# Mutational analysis of a minibinder against a sigma factor 70 region 4 protein

The target was an RNA polymerase sigma factor 70 region 4 type 2 domain-containing protein from Planctomycetia.

Target sequence: MTPEMLANLISAHAAPLVLFARQWCALPDDVVQEAFVQLHLQQPPPDDPVAWLYRVVRNRAVSASRSDRRRRDRESRRAVDAGWFQPAPDGDRLDRIAAMDALQELPLPEREIIIAHLWGGLTFAQIGGLVDCSAATAFRRYQTALQQLRTRLGVSCPNSN

Starting binder sequence: MSEEIKEKWEKLKEYFEYLKEEGKLTDAQEEIFYKVEEIYYKEGGDESELNIEIGTFNFLALL

Predicted starting complex, target first:
């Protein structure tokens, strides 16, 4: 992988990957940085670097979250203050806040699919590979997750697409 | 800006106008749209930040 290709991947994908990783772990920036280091060292380079990055980040973030829980159980119990988004200093709209809260309340398996698709730009074939299901199943889970959000927000479904 | 982000920006502009004409555009989406526009045209605009904001716009539009 050329340095230019790696820089382009970082420029386009770092923030969506951080958003994805923070669904599990307290230090998502570290997880994402380590994933880019591993991509740089990977021989041969993966055929699909974006899908590869999401898989590595997911695996590392899940592992880090398990380690964090064990440490907190042993030493002290502190509330995890992992904001789903960094709130703007002010100016957030109430409808945006409600929608983000609803997304945060979704179970993680559904939430990761929505984030991977809408922010990560992953196709349903890529998501299927990420969560070990078919593309068709990934699409159905995505649609089900969206319907759960609409129901929670009290909004009728405006289209079936 | 990459060709990928240029295409996303063109599609977002079309979608924004569609939602506006249909009366489905929320205040939050309008704010996000103008933020995306600002980042897109500023010198050194961050593609990763654009992907976050475009994703948020699309998420709100689907609800």

All structures and binding effects described here were computed, and none was measured experimentally.

(1) The first design combined S48V, T56F and F59W in helix 3 of the binder. S48 had hydrogen-bonded to the target backbone at S11, A12, A14 and A15, and T56 to target W119. F59 had sat among target A99, M100, L103, I114, L118, W119 and L149. When these mutations were introduced into the starting design, predicted binding was greatly weakened, and they were dropped. The binder could no longer be placed reliably on the target. Removing two hydrogen-bonding hydroxyls or crowding the hydrophobic pocket with a larger ring could each have contributed.

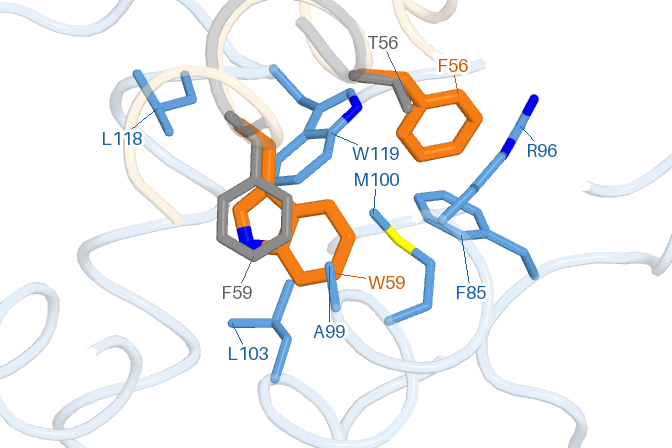
F59W and T56F are laid onto the starting pose near target R96, M100, L118 and W119, with old side chains in gray, new ones in orange and target residues in blue. These views use one predicted model apiece and draw its polar contacts as dashes; the description keeps to bonds found in a majority of the models.

(2) D46S changed a binder loop residue just before helix 3, where the aspartate had only grazed target S11. In this variant, interaction with the target was predicted to be favoured, and it became the best design so far. The serine made the same marginal contact, so the contacts did not explain the gain. Removing a negative charge beside the binder's own E47 may have helped.

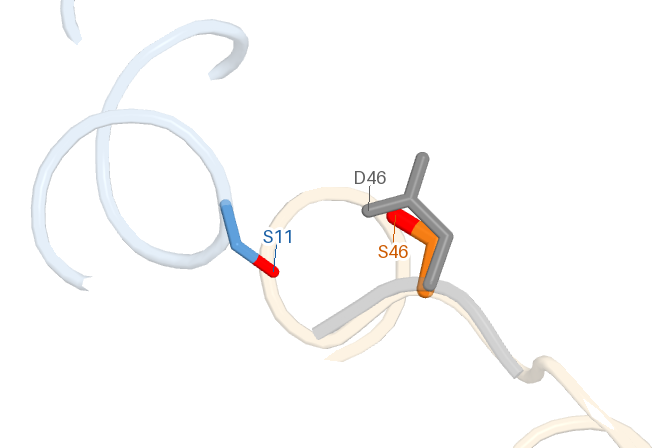
D46S is shown beside target S11.

(3) F59V shortened the helix 3 side chain that had occupied the target pocket lined by L103, I114, L118, W119 and their neighbours. With this mutation, the binder was predicted to grip the target far less well than the D46S design, and F59 was retained. No dependable bound structure emerged. Valine is hydrophobic but short and branched near the backbone, so it probably could not fill the space taken by the phenyl ring.

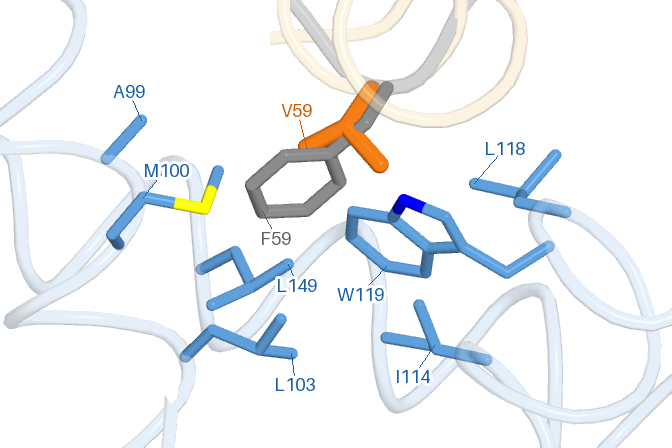
F59V is shown among target A99, M100, L103, I114, L118, W119 and L149.

(4) K42E reversed the charge of a binder loop residue that had made no lasting contact with the target. When it was introduced into the best design so far, predicted binding was essentially unchanged, and it was not kept. The glutamate also stayed clear of the target. Packing between binder A28 and target R93 disappeared, suggesting that neither this contact nor the charge at position 42 mattered much.

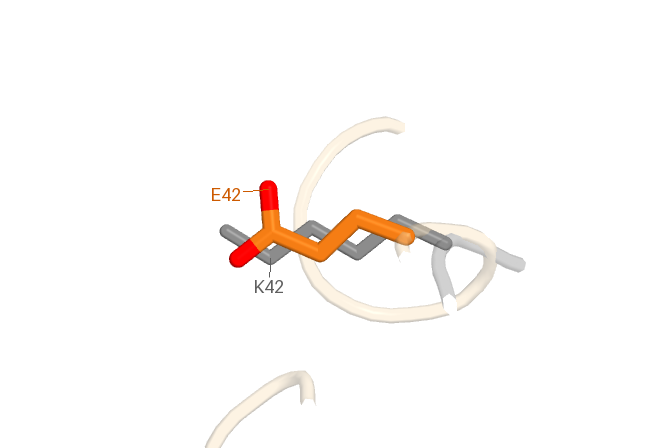
K42E is shown with no target residue close enough to draw.

(5) E21K made the opposite charge reversal in binder helix 1, at another position without a stable target contact. Interaction with the target was computed to be largely unaffected, and the D46S design remained the best so far. The lysine found no partner on the target either, which probably explains why both charges were tolerated.

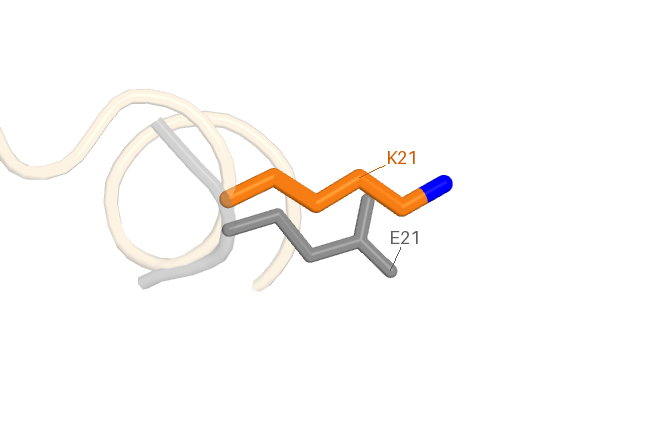
E21K is shown with no target residue within drawing range.

(6) I52P altered a helix 3 residue that had packed against target A15, P16, L19 and W119 and hydrogen-bonded to W119 through its backbone. With proline here, the binder's modelled grip was much poorer, and the mutation was discarded. The bond to W119 survived, but the packing was lost, as was the hydrogen bond from binder S48 to the backbone of target A15. Proline lacks both the reach of isoleucine and a backbone amide hydrogen, so it probably left the hydrophobic patch uncovered and disturbed the helix.

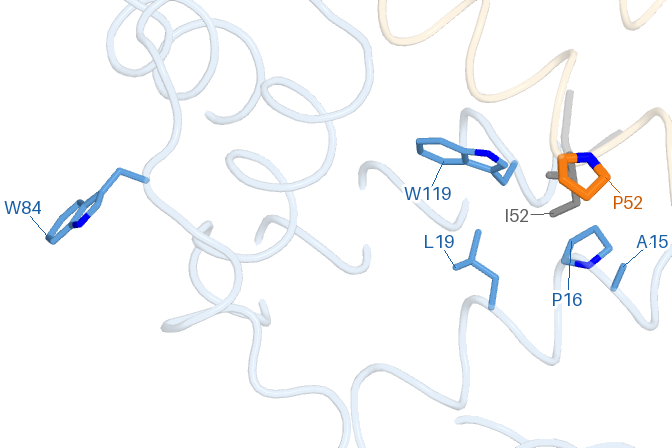
I52P is shown with target A15, P16, L19, W84 and W119.

(7) D27K, A28G, E31Q and I32M were made together in binder helix 2. D27 and A28 had rested against target R93, E31 had brushed G91 and R93, and I32 had packed against R96. When these mutations were introduced, predicted binding was sharply weakened, and none was kept. K27 and Q31 had no persistent contacts, while G28 only skimmed target D92 and M32 target R96. Binder E47 and N51 gained packing against target S11 and P16, respectively, and binder I52 stopped packing against W119. Losing negative charge near the target's arginines and loosening the helix with glycine were plausible causes, although their effects could not be separated.

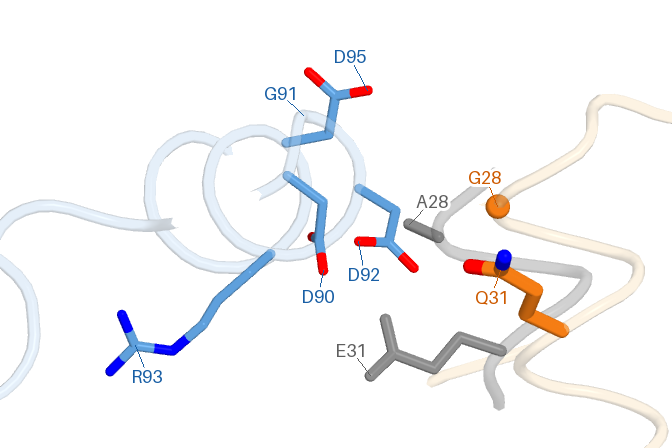
E31Q and A28G are shown with target D90, G91, D92, R93 and D95.

(8) T56V exchanged a hydroxyl for a methyl group in helix 3, where the threonine had touched target M100 and hydrogen-bonded to W119. In this variant, interaction with the target was predicted to be disfavoured, so T56 stayed. The valine leaned against target R96 instead. Binder N51 gained contact with target P16, and binder I52 lost its packing against W119. Because the two side chains are nearly the same shape, the missing hydrogen bond was the likeliest cause.

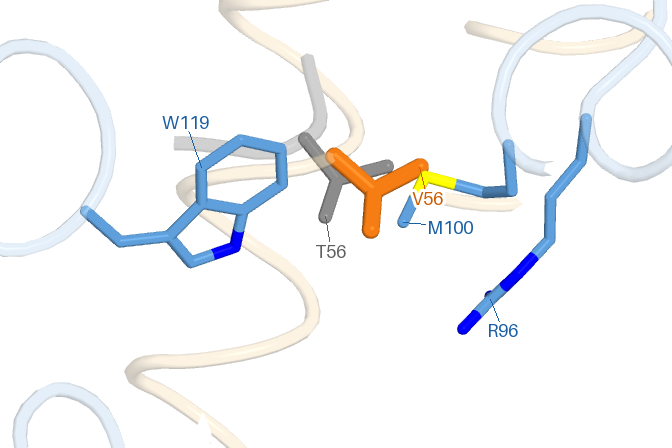
T56V is shown with target R96, M100 and W119.

(9) The next design combined E31L, E47L and F59R. Binder E31 had lightly touched target G91 and R93, E47 had lain against A12, and F59 had filled the hydrophobic pocket. With these mutations, the binder was predicted to hold the target far more weakly, and all were dropped. Its bound position was too uncertain to assign contacts. Burying a charged arginine among nonpolar side chains was probably costly, though the two leucines may also have contributed.

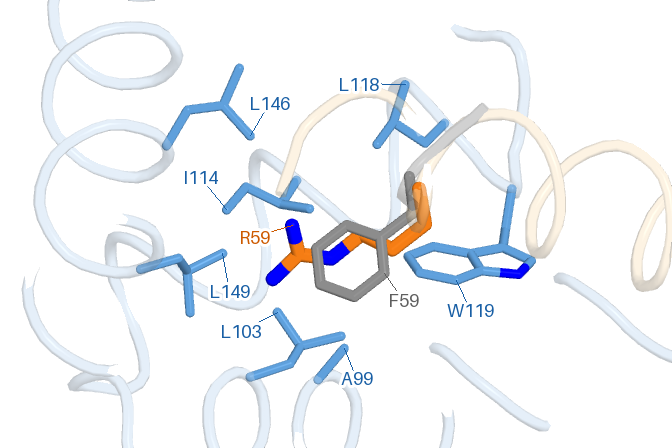
F59R is laid onto the earlier design's pose among target A99, L103, I114, L118, W119, L146 and L149.

(10) E53A removed a helix 3 carboxylate that had made only glancing contact with target R96. When it was introduced into the best design so far, computed binding was weakened, and E53 was retained. The alanine had no regular contact with the target. Opposite charges attract without close packing, so the glutamate may have contributed more near R96 than its slight contact suggested.

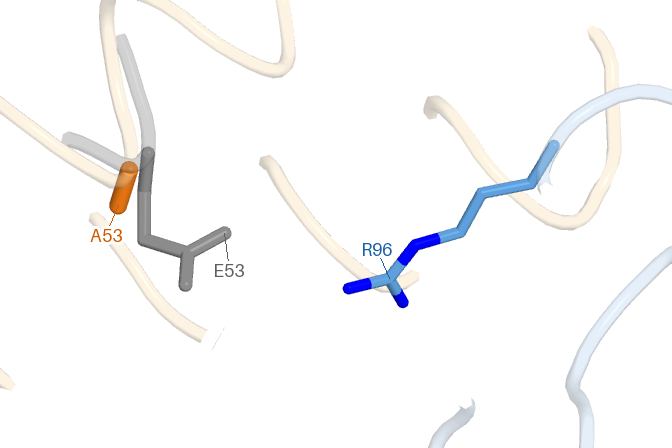
E53A is shown beside target R96.

(11) F16Y in binder helix 1 was combined with Q29E and E30K in helix 2. None of the original residues had been in sustained contact with the target. In this variant, the modelled interaction was favoured, and the three mutations joined D46S in the best design so far. The new residues also lay outside the interface, so their contacts offered no explanation. An indirect effect on the binder's helices was possible, but no single mutation could be credited.

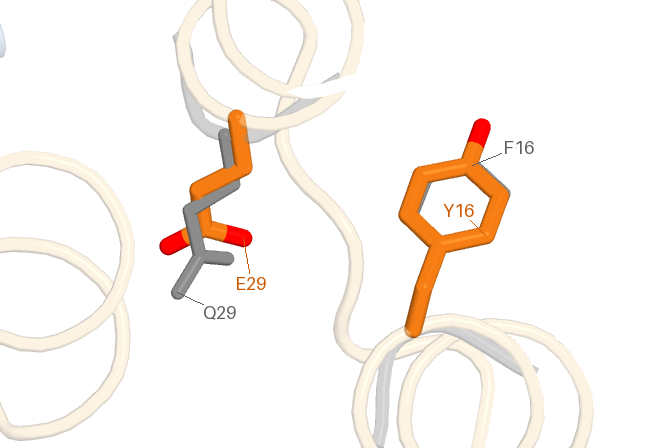
F16Y and Q29E are shown with no target residue near enough to appear.

(12) E4D, E31L, F59Q and L63M were introduced together. E4 in helix 1 had lain away from the interface, whereas E31 by now packed against target R93 and formed a salt bridge with it. F59 had occupied its pocket, and the binder's terminal L63 had touched target L149 and L153. With this set, the binder's predicted grip was far worse, and the design was set aside. No reliable complex was obtained. A polar glutamine in the pocket and the loss of the charge that paired with R93 were both likely contributors.

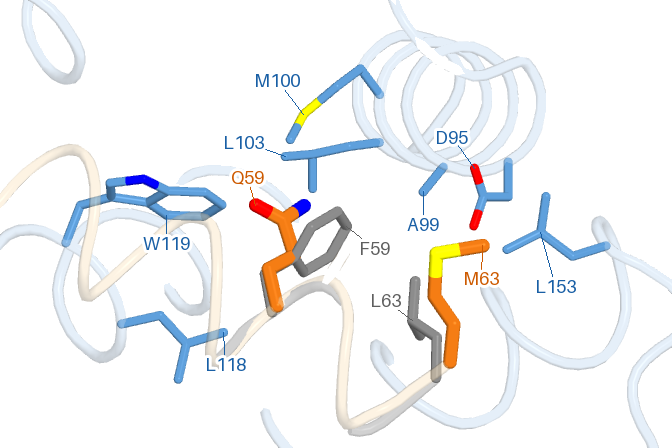
F59Q and L63M are laid onto the earlier design's pose with target D95, A99, M100, L103, L118, W119 and L153.

(13) L63W enlarged the binder's last residue, which had packed against target L149 and L153. When it was introduced, predicted binding was weakened, and the leucine was kept. The tryptophan retained both partners and also reached target L146 and R150. Neighbouring binder L62 gained contact with L146 but lost its packing against L118 and its backbone hydrogen bond to R150. The bulky ring may have shifted the end of the binder, costing more than the added contacts returned.

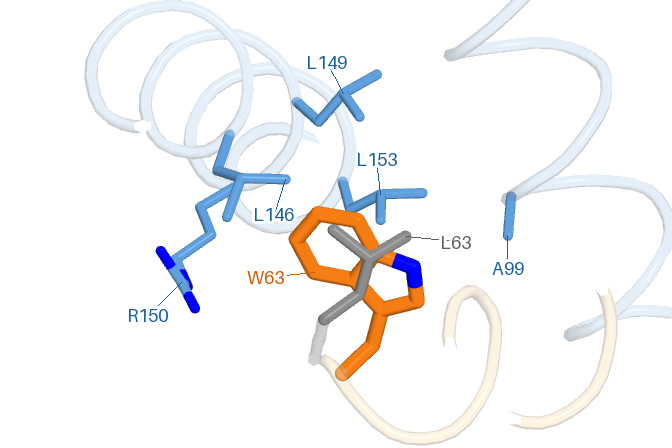
L63W is shown with target A99, L146, L149, R150 and L153.

(14) This design carried E4K, E31D, F59L and L63D. Binder E4 had lacked a target partner, E31 had paired with R93, F59 had sat in the pocket, and L63 had rested on L149 and L153. In this variant, interaction with the target was predicted to be strongly disfavoured, and nothing was carried forward. The bound arrangement could not be defined with confidence. A smaller pocket residue, a charge beside two target leucines and a shorter reach toward R93 may all have played a part.

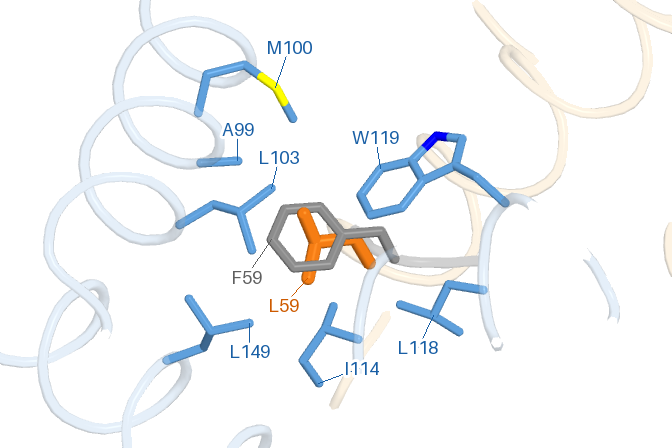
F59L is shown among target A99, M100, L103, I114, L118, W119 and L149.

(15) I52M, T56L, F59L and L60Y all fell in binder helix 3. I52 had covered target A15, P16 and L19, T56 had hydrogen-bonded to W119, F59 had filled the pocket, and L60 had touched R96. With these mutations, the binder was expected to grip much less well, and they were not adopted. M52 preserved the isoleucine's contacts, but L56 traded the hydrogen bond for packing against R96, and L59 reached only L118 and W119. Y60 packed against target D95 and A99 and hydrogen-bonded to the D95 backbone. Binder A28 and L63 gained contacts with target D95 and R150, respectively, and binder E53 formed a salt bridge with R96. These additions apparently could not offset an underfilled pocket and the lost hydrogen bond.

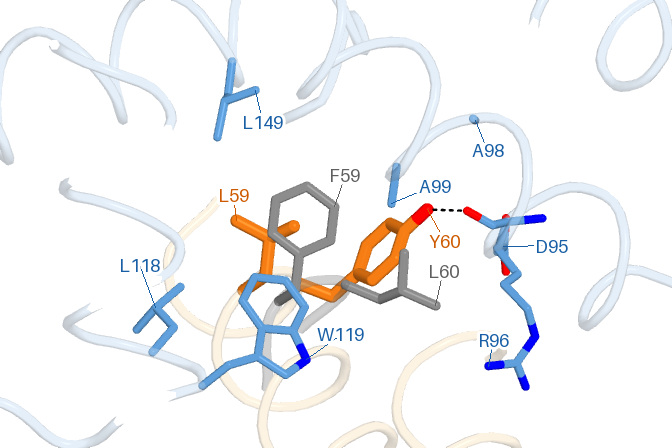
F59L and L60Y are shown with target D95, R96, A98, A99, L118, W119 and L149.

(16) E31M, E53Y, F59M and L60M were tested as a group. Binder E31 had formed the salt bridge with target R93, E53 had grazed R96, F59 had occupied the pocket, and L60 had packed against R96. When the group was introduced, modelled binding was severely weakened, and the best design so far was unchanged. No trustworthy binding geometry was found. Flexible methionine may have been a poor substitute for a flat ring, and two negative charges near the target's arginines were removed at the same time.

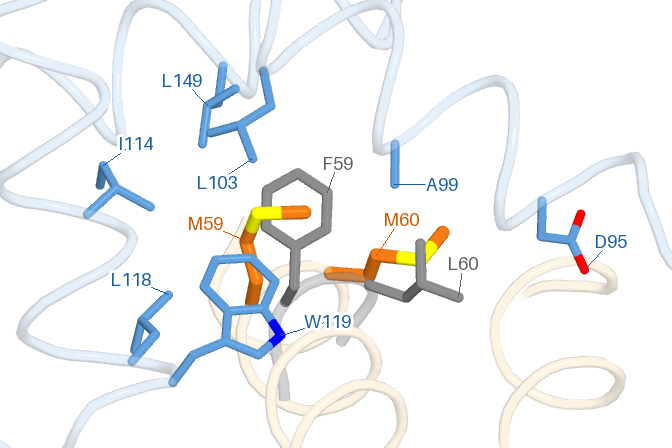
F59M and L60M are shown with target D95, A99, L103, I114, L118, W119 and L149.

(17) E31F, E47Q and L63F changed three separate parts of the binder. E31 had paired with target R93, E47 had lain against A12, and L63 had touched L149 and L153. In this variant, the computed interaction was disfavoured, and the mutations were dropped. F31 only brushed target R96, and Q47 only brushed S11 and A12. F63 kept the leucine's partners and added R150, while binder L62 gained contact with L146. The lost salt bridge and looser contact at A12 may have outweighed the extra packing, although F63 could itself have been unfavourable.

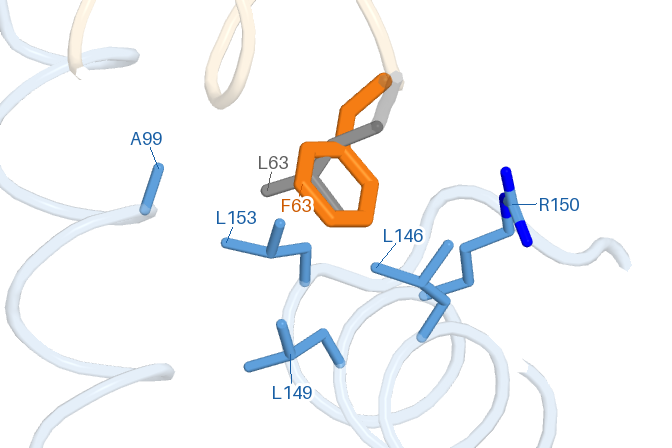
L63F is shown with target A99, L146, L149, R150 and L153.

(18) L60S placed a small polar residue in helix 3, where leucine had packed against target R96. With serine, the binder was predicted to grip the target less well, and L60 was retained. The serine made no lasting target contact. The cost may have reflected the loss of nonpolar surface, the lower helix propensity of serine, or both.

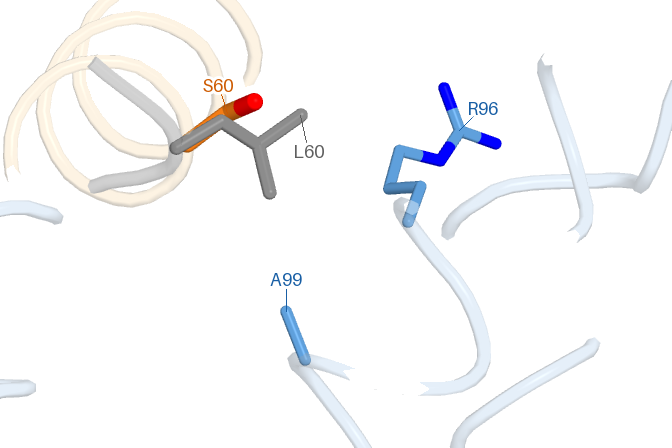
L60S is shown with target R96 and A99.

(19) I5A in binder helix 1 was combined with I32V and V36A in helix 2 and A61S in helix 3. Only I32 had touched the target, and only lightly, at R96. When these mutations were introduced into the best design so far, predicted binding was improved, and all four were kept. V32 packed against R96, while the other three remained off the interface. Binder K35 came close to the like-charged R96, L60 lost its packing there, and S48 lost its hydrogen bond to target A14. Smaller side chains may have let helix 2 settle against the target, but these mixed changes did not identify a single cause.

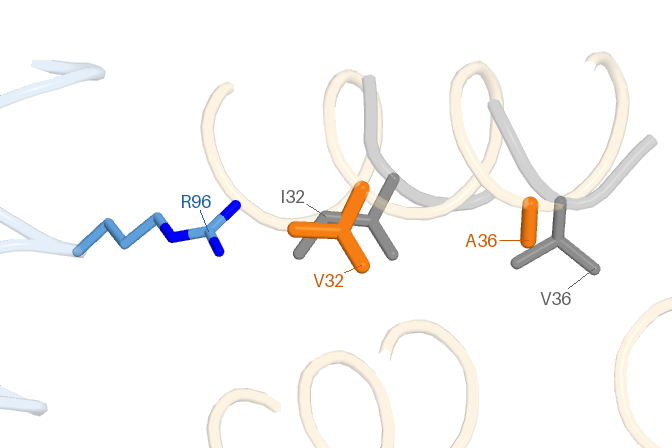
I32V and V36A are shown with target R96.

Design 19 was the best overall. It carried I5A, F16Y, Q29E, E30K, I32V, V36A, D46S and A61S, had a confidently modelled interface, and was predicted to bind far better than the starting design.

Final binder sequence: MSEEAKEKWEKLKEYYEYLKEEGKLTDAEKEVFYKAEEIYYKEGGSESELNIEIGTFNFLSLL

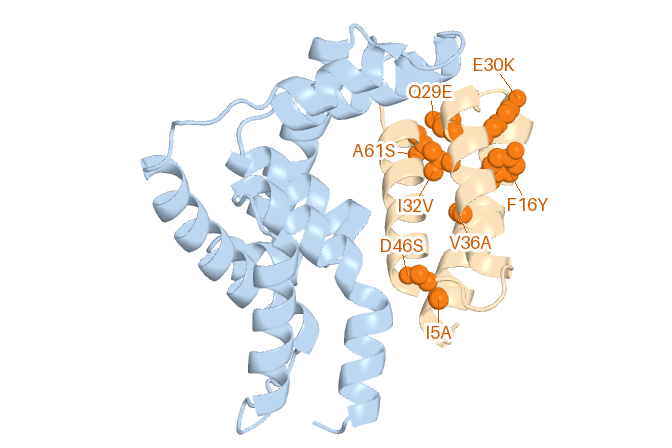
The whole final complex is shown with the target in pale blue, the binder in pale orange and the side chains that differ from the start as orange spheres.

The predictions favoured a binder whose helix 3 lay along the target's hydrophobic surface, with phenylalanine at position 59 filling the pocket around target L103, I114, L118 and W119. Every design that replaced F59 fared far worse, although only valine was tested alone. Isoleucine suited position 52, against target A15, P16 and L19, and threonine at 56 supplied a hydroxyl for W119. Leucine was preferred to serine at 60 and to tryptophan at 63. The final model also retained hydrogen bonds from binder S48 and N51 to the target backbone, and the contacts of binder L62 with target L118 and R150, though none of these positions was mutated alone.

Near target R93 and R96, the predictions favoured glutamate at binder position 53 and, on evidence from combined mutations only, at 31. They argued against proline at 52, a smaller or polar residue at 59, and extra bulk at 63, even when that bulk added contacts. All the predicted gains came from changes at the edge of the interface or outside it, with the central side chains of helix 3 left in place.